Substitutions in a minibinder against ribosomal protein bS16

The target is small ribosomal subunit protein bS16 from Chitinophagaceae.

Target sequence: MPVKIRLQRHGSKKRPFYFIVVADARSPRDGKFIQKLGTYNPLTVPATIQLDRQKALDWLHKGAQPTDTVRRILSYKGVLYLKHLLRGVKLGLFDEATAMEKFQKWHAEHEVQVKKRQETNARERRPRRGGAGAPPVRPRRGE

Starting binder sequence: GDEDEERLEELREAFRAAAEAGDYAGTREAARALKPFAPEAEVLLEVSDEQFRRYFQPLAEDLSELLEYPDFFNQ

The predicted pose of the binder on its target:
């Protein structure tokens, strides 16, 4: 398992920003990498991800192992679905044109959900996970 | 909401269990139940019964991976 796809931390102490990189498994997290696939900014709502899907697919086909967080990013950006569709083409289940139609339908629906999420967050001010983790101190009322 | 997330987790577990058991019909039925939550399941539903049985392992594995990482977007 010599090659990983992982996040490399950049930005400042209180404003993290990540490169999505392909690196040798033995390289330090924030050290040398083979190729940059994109960026991840967790501070925006929803998080902003820039990703070269084709390069990510190429490395997955070569056996690169994504970390858990990177797998979540690949799922969100549709790379895992596209991989699934391309397997269908290879197996003869449908042609490439059909696979592209399925991906575009998925992407269009995904973009609708992203926009809906942005509108919900703006209206409701969704709470974010806090550092303390302590439960609310609201009293309980019995009857 | 919370009921939808609990229902989705229930369905993911049912899919994984059926797929691990090699239960073709159960796996396909679980995929059908998942489709409203995970449109990616459509691929397993659109292939013929013969194609599904023939390519069961790779199709089930791909959907299992997709279901394991369902929504980074909800963070």
């Amino acid at each position: 398992m010599p090659v990983k796809i992982r996040l490399q931390r950049h930005g400042s102490k209180k404003r993290p920003f990540y490169f999505i990189v392909v690196a040798d498994a033995r390289s330090p997290r924030d050290g040398k990498f083979i190729q940059k696939l994109g960026t991840y900014n967790p501070l925006t709502v929803p998080a902003t991800i820039q990703l070269d899907r084709q390069k990510a697919l190429d490395w997955l086909h070569k056996g690169a192992q994504p970390t858990d967080t990177v797998r979540r990013i690949l799922s969100y950006k549709g790379v895992l679905y596209l991989k699934h569709l391309l397997r269908g083409v290879k197996l003869g289940l449908f042609d490439e044109a059909t696979a592209m139609e399925k991906f575009q339908k998925w992407h269009a629906e995904h973009e609708v959900q992203v926009k809906k999420r942005q509108e919900t967050n703006a209206r409701e001010r969704r709470p974010r996970r806090g550092g303390a983790g302590a439960p609310p101190v609201r009293p309980r009322r019995g009857e | 909401g919370d009921e939808d997330e609990e229902r989705l987790e229930e369905l993911r577990e049912a899919f994984r269990a059926a797929a691990e058991a090699g239960d073709y019909a159960g796996t396909r039925e679980a995929a059908r139940a998942l489709k409203p939550f995970a449109p990616e399941a459509e691929v397993l539903l659109e292939v013929s019964d013969e194609q599904f049985r023939r390519y069961f392992q790779p199709l089930a594995e791909d959907l299992s991976e997709l279901l394991e990482y369902p929504d980074f977007f909800n963070q």

Nothing here has been assayed: every structure and every effect on binding is a model's prediction.

1. D62F is predicted to strongly disfavor complex formation. In helix 4 of the parent, D62 rests against the target's H84 and R87, making a hydrogen bond to the histidine and a salt bridge to the arginine. Phenylalanine can supply neither and is much bulkier, which may be why the design has no reliable docked position.

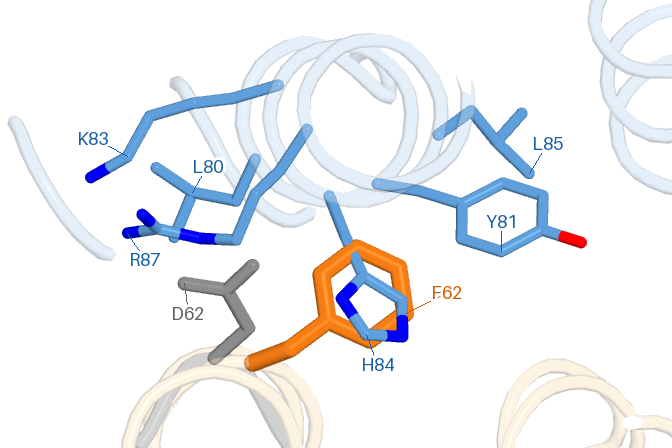
D62F laid onto the parent's pose near target H84 and R87, with the old side chain gray, the new one orange and target residues blue. Here and below, any dashes link polar atoms that lie close in one sampled model; the description keeps to bonds found in a majority of the models.

2. Checked in silico, D62E looks like a downgrade. Glutamate keeps the charge that suits target R87, yet the binding mode becomes uncertain. Charge alone seems insufficient: an extra methylene may carry the carboxylate past the spot where it can engage both H84 and R87.

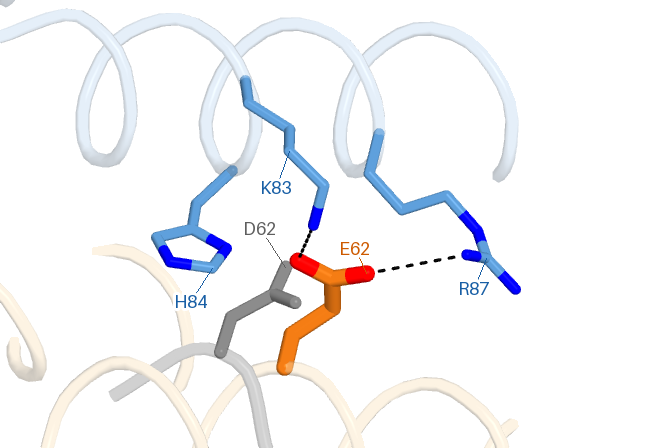
D62E with target K83, H84 and R87.

3. The binder bearing L66K is predicted to stick to the target far worse than the parent. L66, further along helix 4, lies against L80, Y81 and H84 on a target helix. Lysine brings a charge to this largely nonpolar patch, where shedding water would be costly, and the model cannot place the binder with confidence.

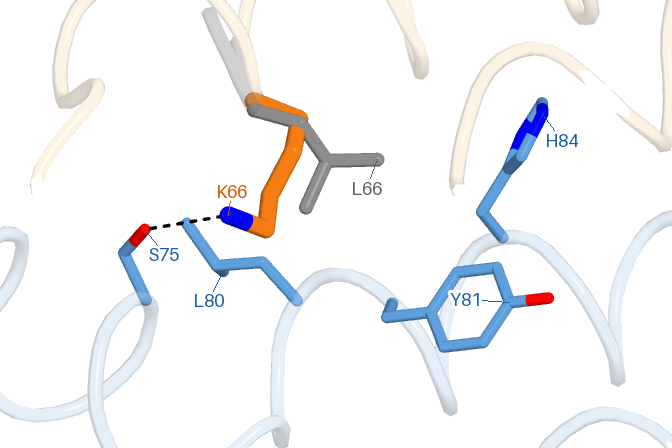
L66K with target L80, Y81 and H84.

4. L66R probably leaves the binder holding the target much less tightly, the model suggests. Arginine could in principle stack on target Y81, but again no dependable complex emerges. Both basic replacements point toward a need for leucine's uncharged, greasy surface here.

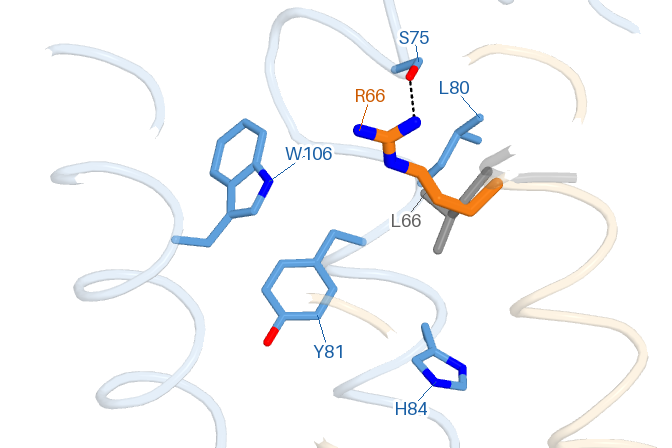
L66R with target L80, Y81, H84 and W106.

5. Q75T is expected to leave complex formation essentially unaffected, and the parent is kept. Q75, the binder's C-terminal residue, only grazes target R117, and the shorter threonine makes no lasting contact. There appears to be little to lose at the tip of this loop.

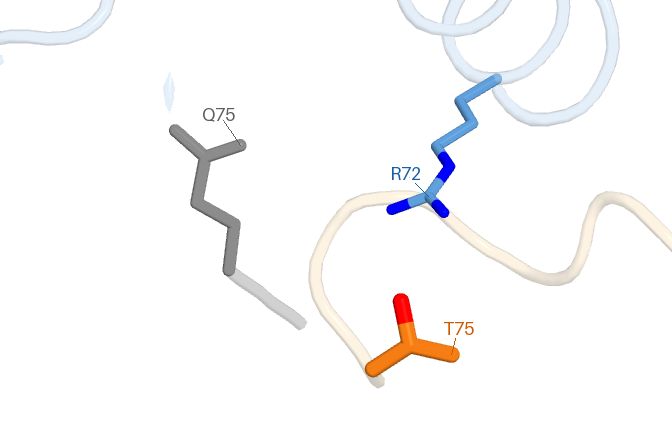
Q75T near target R72, with the parent laid onto the new pose.

6. In silico, E40P looks like a step down. E40 sits in binder helix 3 and leans on the ring of target Y81; with proline, the docking is uncertain. Proline lacks glutamate's reach and charge and restricts the backbone, and any of these could contribute.

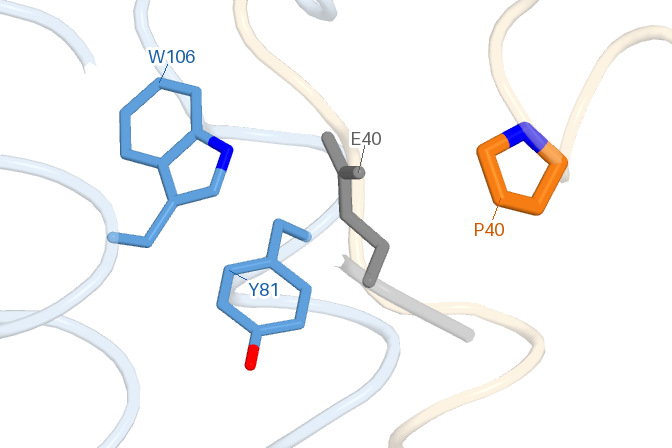
E40P laid onto the parent's pose, with target Y81 and W106.

7. With Q75N, the binder is predicted to stick about as well as the parent, which stays in place. Asparagine keeps the amide on a shorter stem and, like threonine, gives up the faint touch on target R117 without finding a steady partner. That touch evidently matters little.

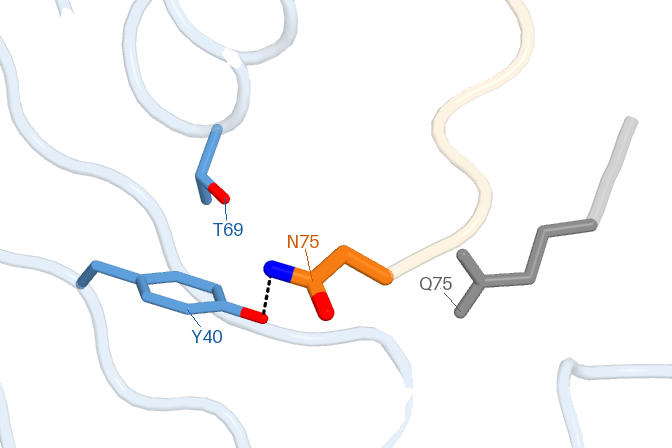
Q75N near target Y40 and T69, with the parent laid onto the new pose.

8. L59F probably loosens the binder's hold a great deal, by the model's estimate. L59, in helix 4, meets L93 in a target loop, one leucine against another. Phenylalanine is also hydrophobic, but the design has no trustworthy pose, suggesting that a large, flat ring does not fit the space.

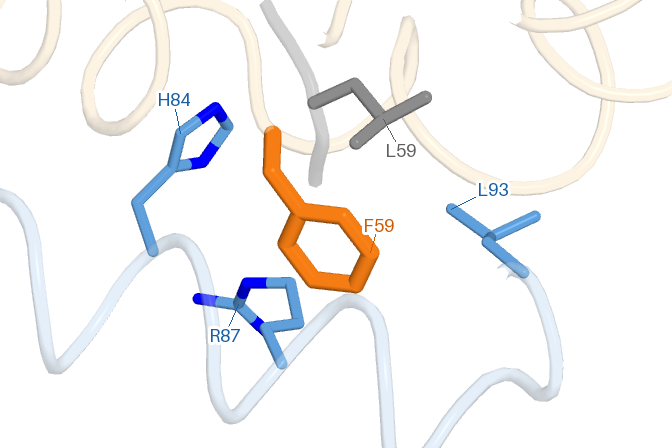
L59F laid onto the parent's pose, with target H84, R87 and L93.

9. N74T likely makes no real difference to predicted complex formation and is not carried forward. In the binder's C-terminal loop, N74 forms a backbone hydrogen bond with target R117, whereas threonine simply lies against that arginine. The two ways of meeting it seem roughly equivalent.

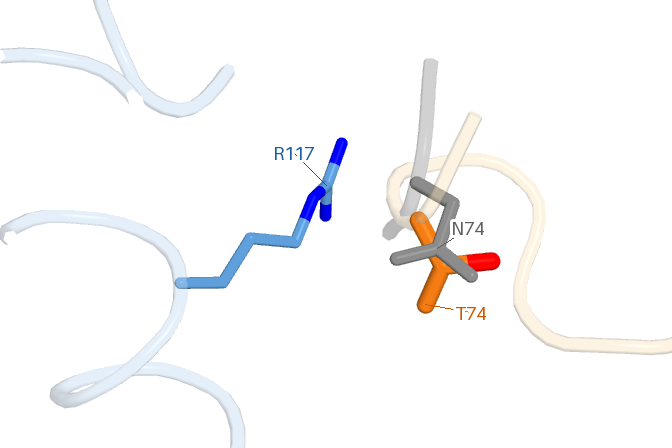
N74T with target R117.

10. Checked computationally, D62S comes out as a downgrade. Serine can hydrogen-bond, but it is short and cannot form a salt bridge with target R87, and the binder's placement is again unsure. Taken with phenylalanine and glutamate, this suggests that the site needs both aspartate's charge and its length.

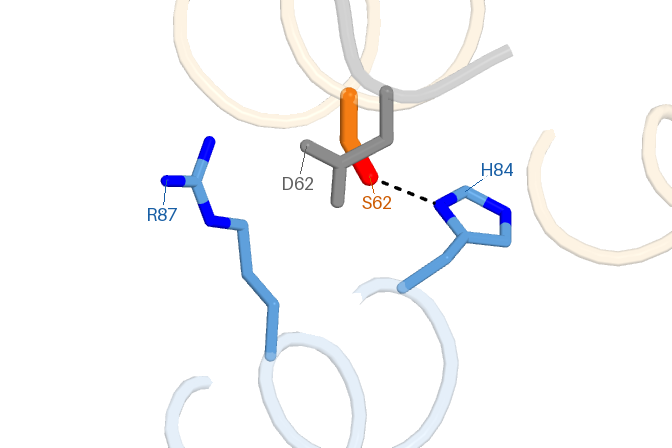
D62S with target H84 and R87.

11. The binder bearing F72W is predicted to stick better than the parent, and becomes the new parent. In the C-terminal loop, F72 lies against the target's R72 and Y76; tryptophan keeps the arginine contact but drops the tyrosine. A broader, electron-rich indole may be a better partner for arginine, although the contacts alone do not account for the gain.

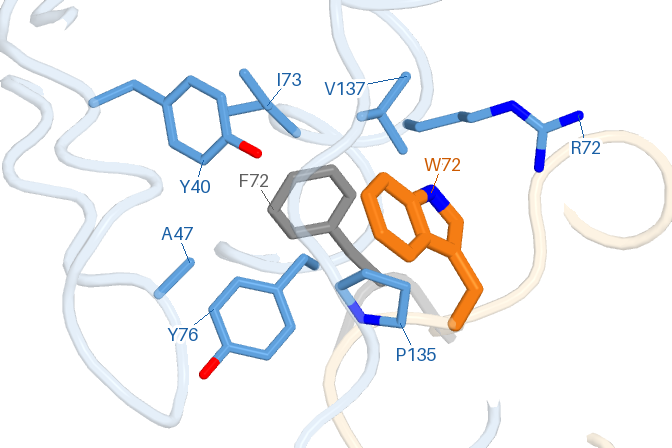
F72W with target residues including R72, I73 and Y76.

12. E40I probably leaves the binder much less tightly bound, according to the prediction. In the new parent, binder E40 touches target W106 as well as Y81 and hydrogen-bonds to the tryptophan. Isoleucine might seem suited to two aromatic neighbors, but its side chain cannot accept that bond, and no convincing complex results.

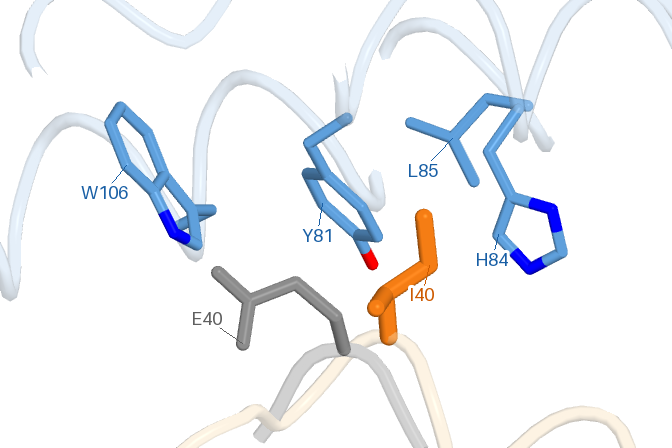
E40I laid onto the parent's pose, with target Y81, H84, L85 and W106.

13. E40R is expected to weigh heavily against complex formation. Arginine is long and polar, but it reverses the charge and offers donors where target W106 calls for an acceptor. The pose is unresolved, as with proline and isoleucine, so the carboxylate that all three remove is plausibly what counts.

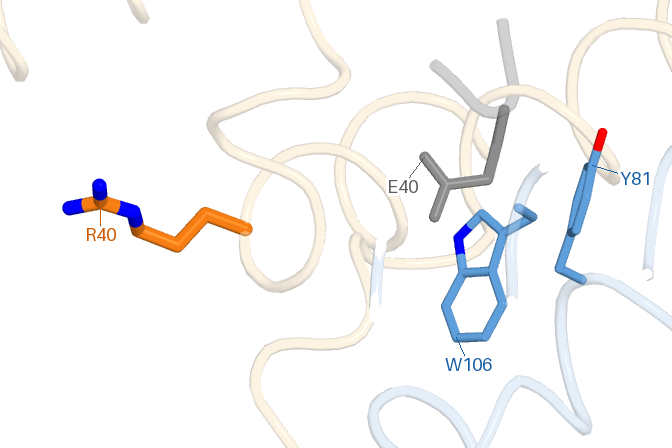
E40R laid onto the parent's pose, with target Y81 and W106.

14. Checked in silico, L59D looks like a severe downgrade. Aspartate puts a charge where leucine offered target L93 a nonpolar surface, and the model settles on no clear binding mode. Alongside L59F, this implies that both hydrophobicity and shape matter here.

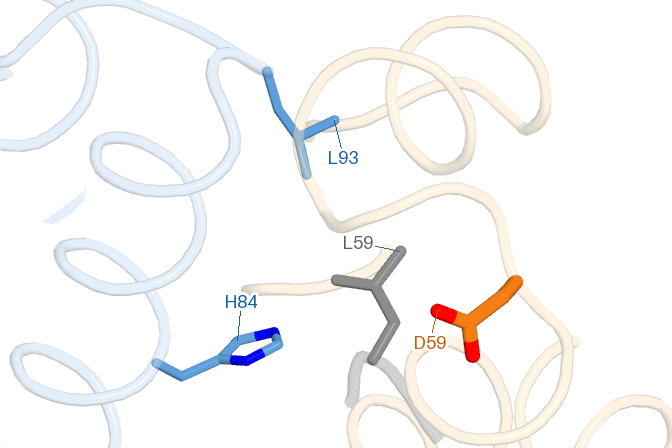
L59D laid onto the parent's pose, with target H84 and L93.

15. The binder carrying E46Q is modelled as sticking worse than the parent. E46, in helix 3, forms a salt bridge with target K102. Glutamine is nearly the same shape but neutral; it merely brushes L93, F94 and K102, and the binder shifts on the target. The ion pair presumably helps hold this helix in register.

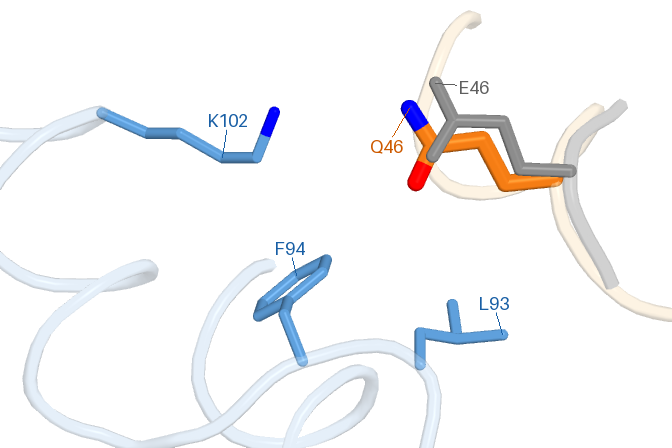
E46Q with target L93, F94 and K102, the parent laid onto the new pose.

16. L44E probably leaves binding far weaker, as computed. L44, in helix 3, has only a glancing contact with target H84, yet the glutamate design cannot be docked with any certainty. So slight a contact does not explain the loss; the leucine may instead support the binder's own fold.

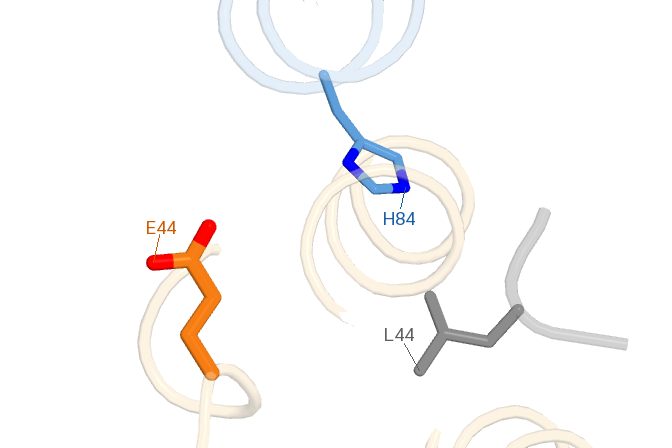
L44E laid onto the parent's pose, with target H84.

17. P70K is predicted to strongly favor complex formation and is carried forward. Position 70 lies in the binder's loop just after helix 4, and proline and lysine alike only skim target S75. The contacts leave the gain unexplained. Releasing proline's backbone constraint might let the loop settle better, but the new charge could also play a part.

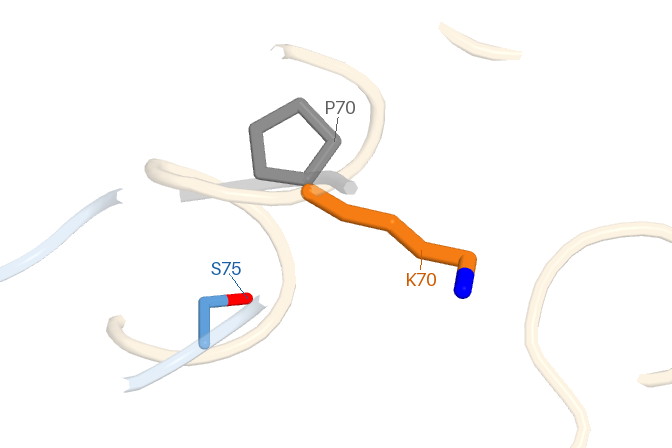
P70K with target S75.

The best design combines F72W and P70K, and is predicted to bind far better than the starting binder, with a confidently modelled interface.

Final binder sequence: GDEDEERLEELREAFRAAAEAGDYAGTREAARALKPFAPEAEVLLEVSDEQFRRYFQPLAEDLSELLEYKDWFNQ

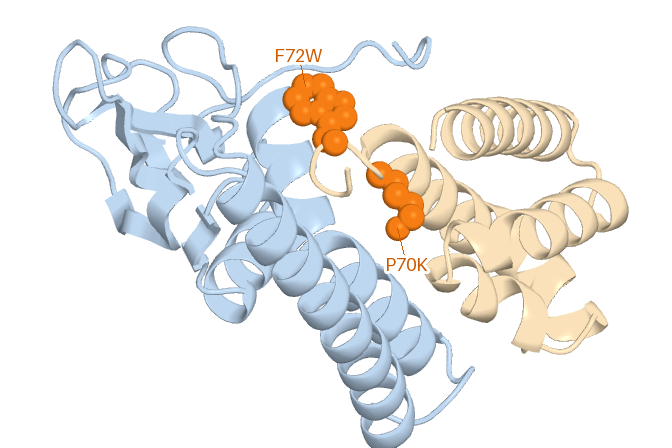
The final complex, with the target pale blue, the binder pale orange and the side chains changed by P70K and F72W as orange spheres.

The predictions favor a binder that covers the target's nonpolar patches with well-fitted side chains and places acids precisely beside them. On helix 4, that means leucine at 59 against target L93, leucine at 66 against L80, Y81 and H84, and aspartate at 62 for H84 and R87. On helix 3, it means glutamate at 40 for Y81 and W106, and at 46 for K102.

Other binder contacts in the final model go untested by substitution. V43, V47 and Y55 cover the target's L91, L93 and F94 between them, while E42 pairs with K102 and E65 with R71 and K83. Y69 hydrogen-bonds to target D68, and F73 nestles among Y40, A47, I49, R72, I73 and Y76.

The modelled gains come in the binder's C-terminal loop, with tryptophan at 72 against the target's R72 and lysine replacing proline at 70, while 74 and 75 tolerate the small polar replacements tried. The predictions argue against putting a charge at 44, 59 or 66, placing an aromatic ring at 59 or 62, lengthening D62, or removing the acid at 40, 46 or 62.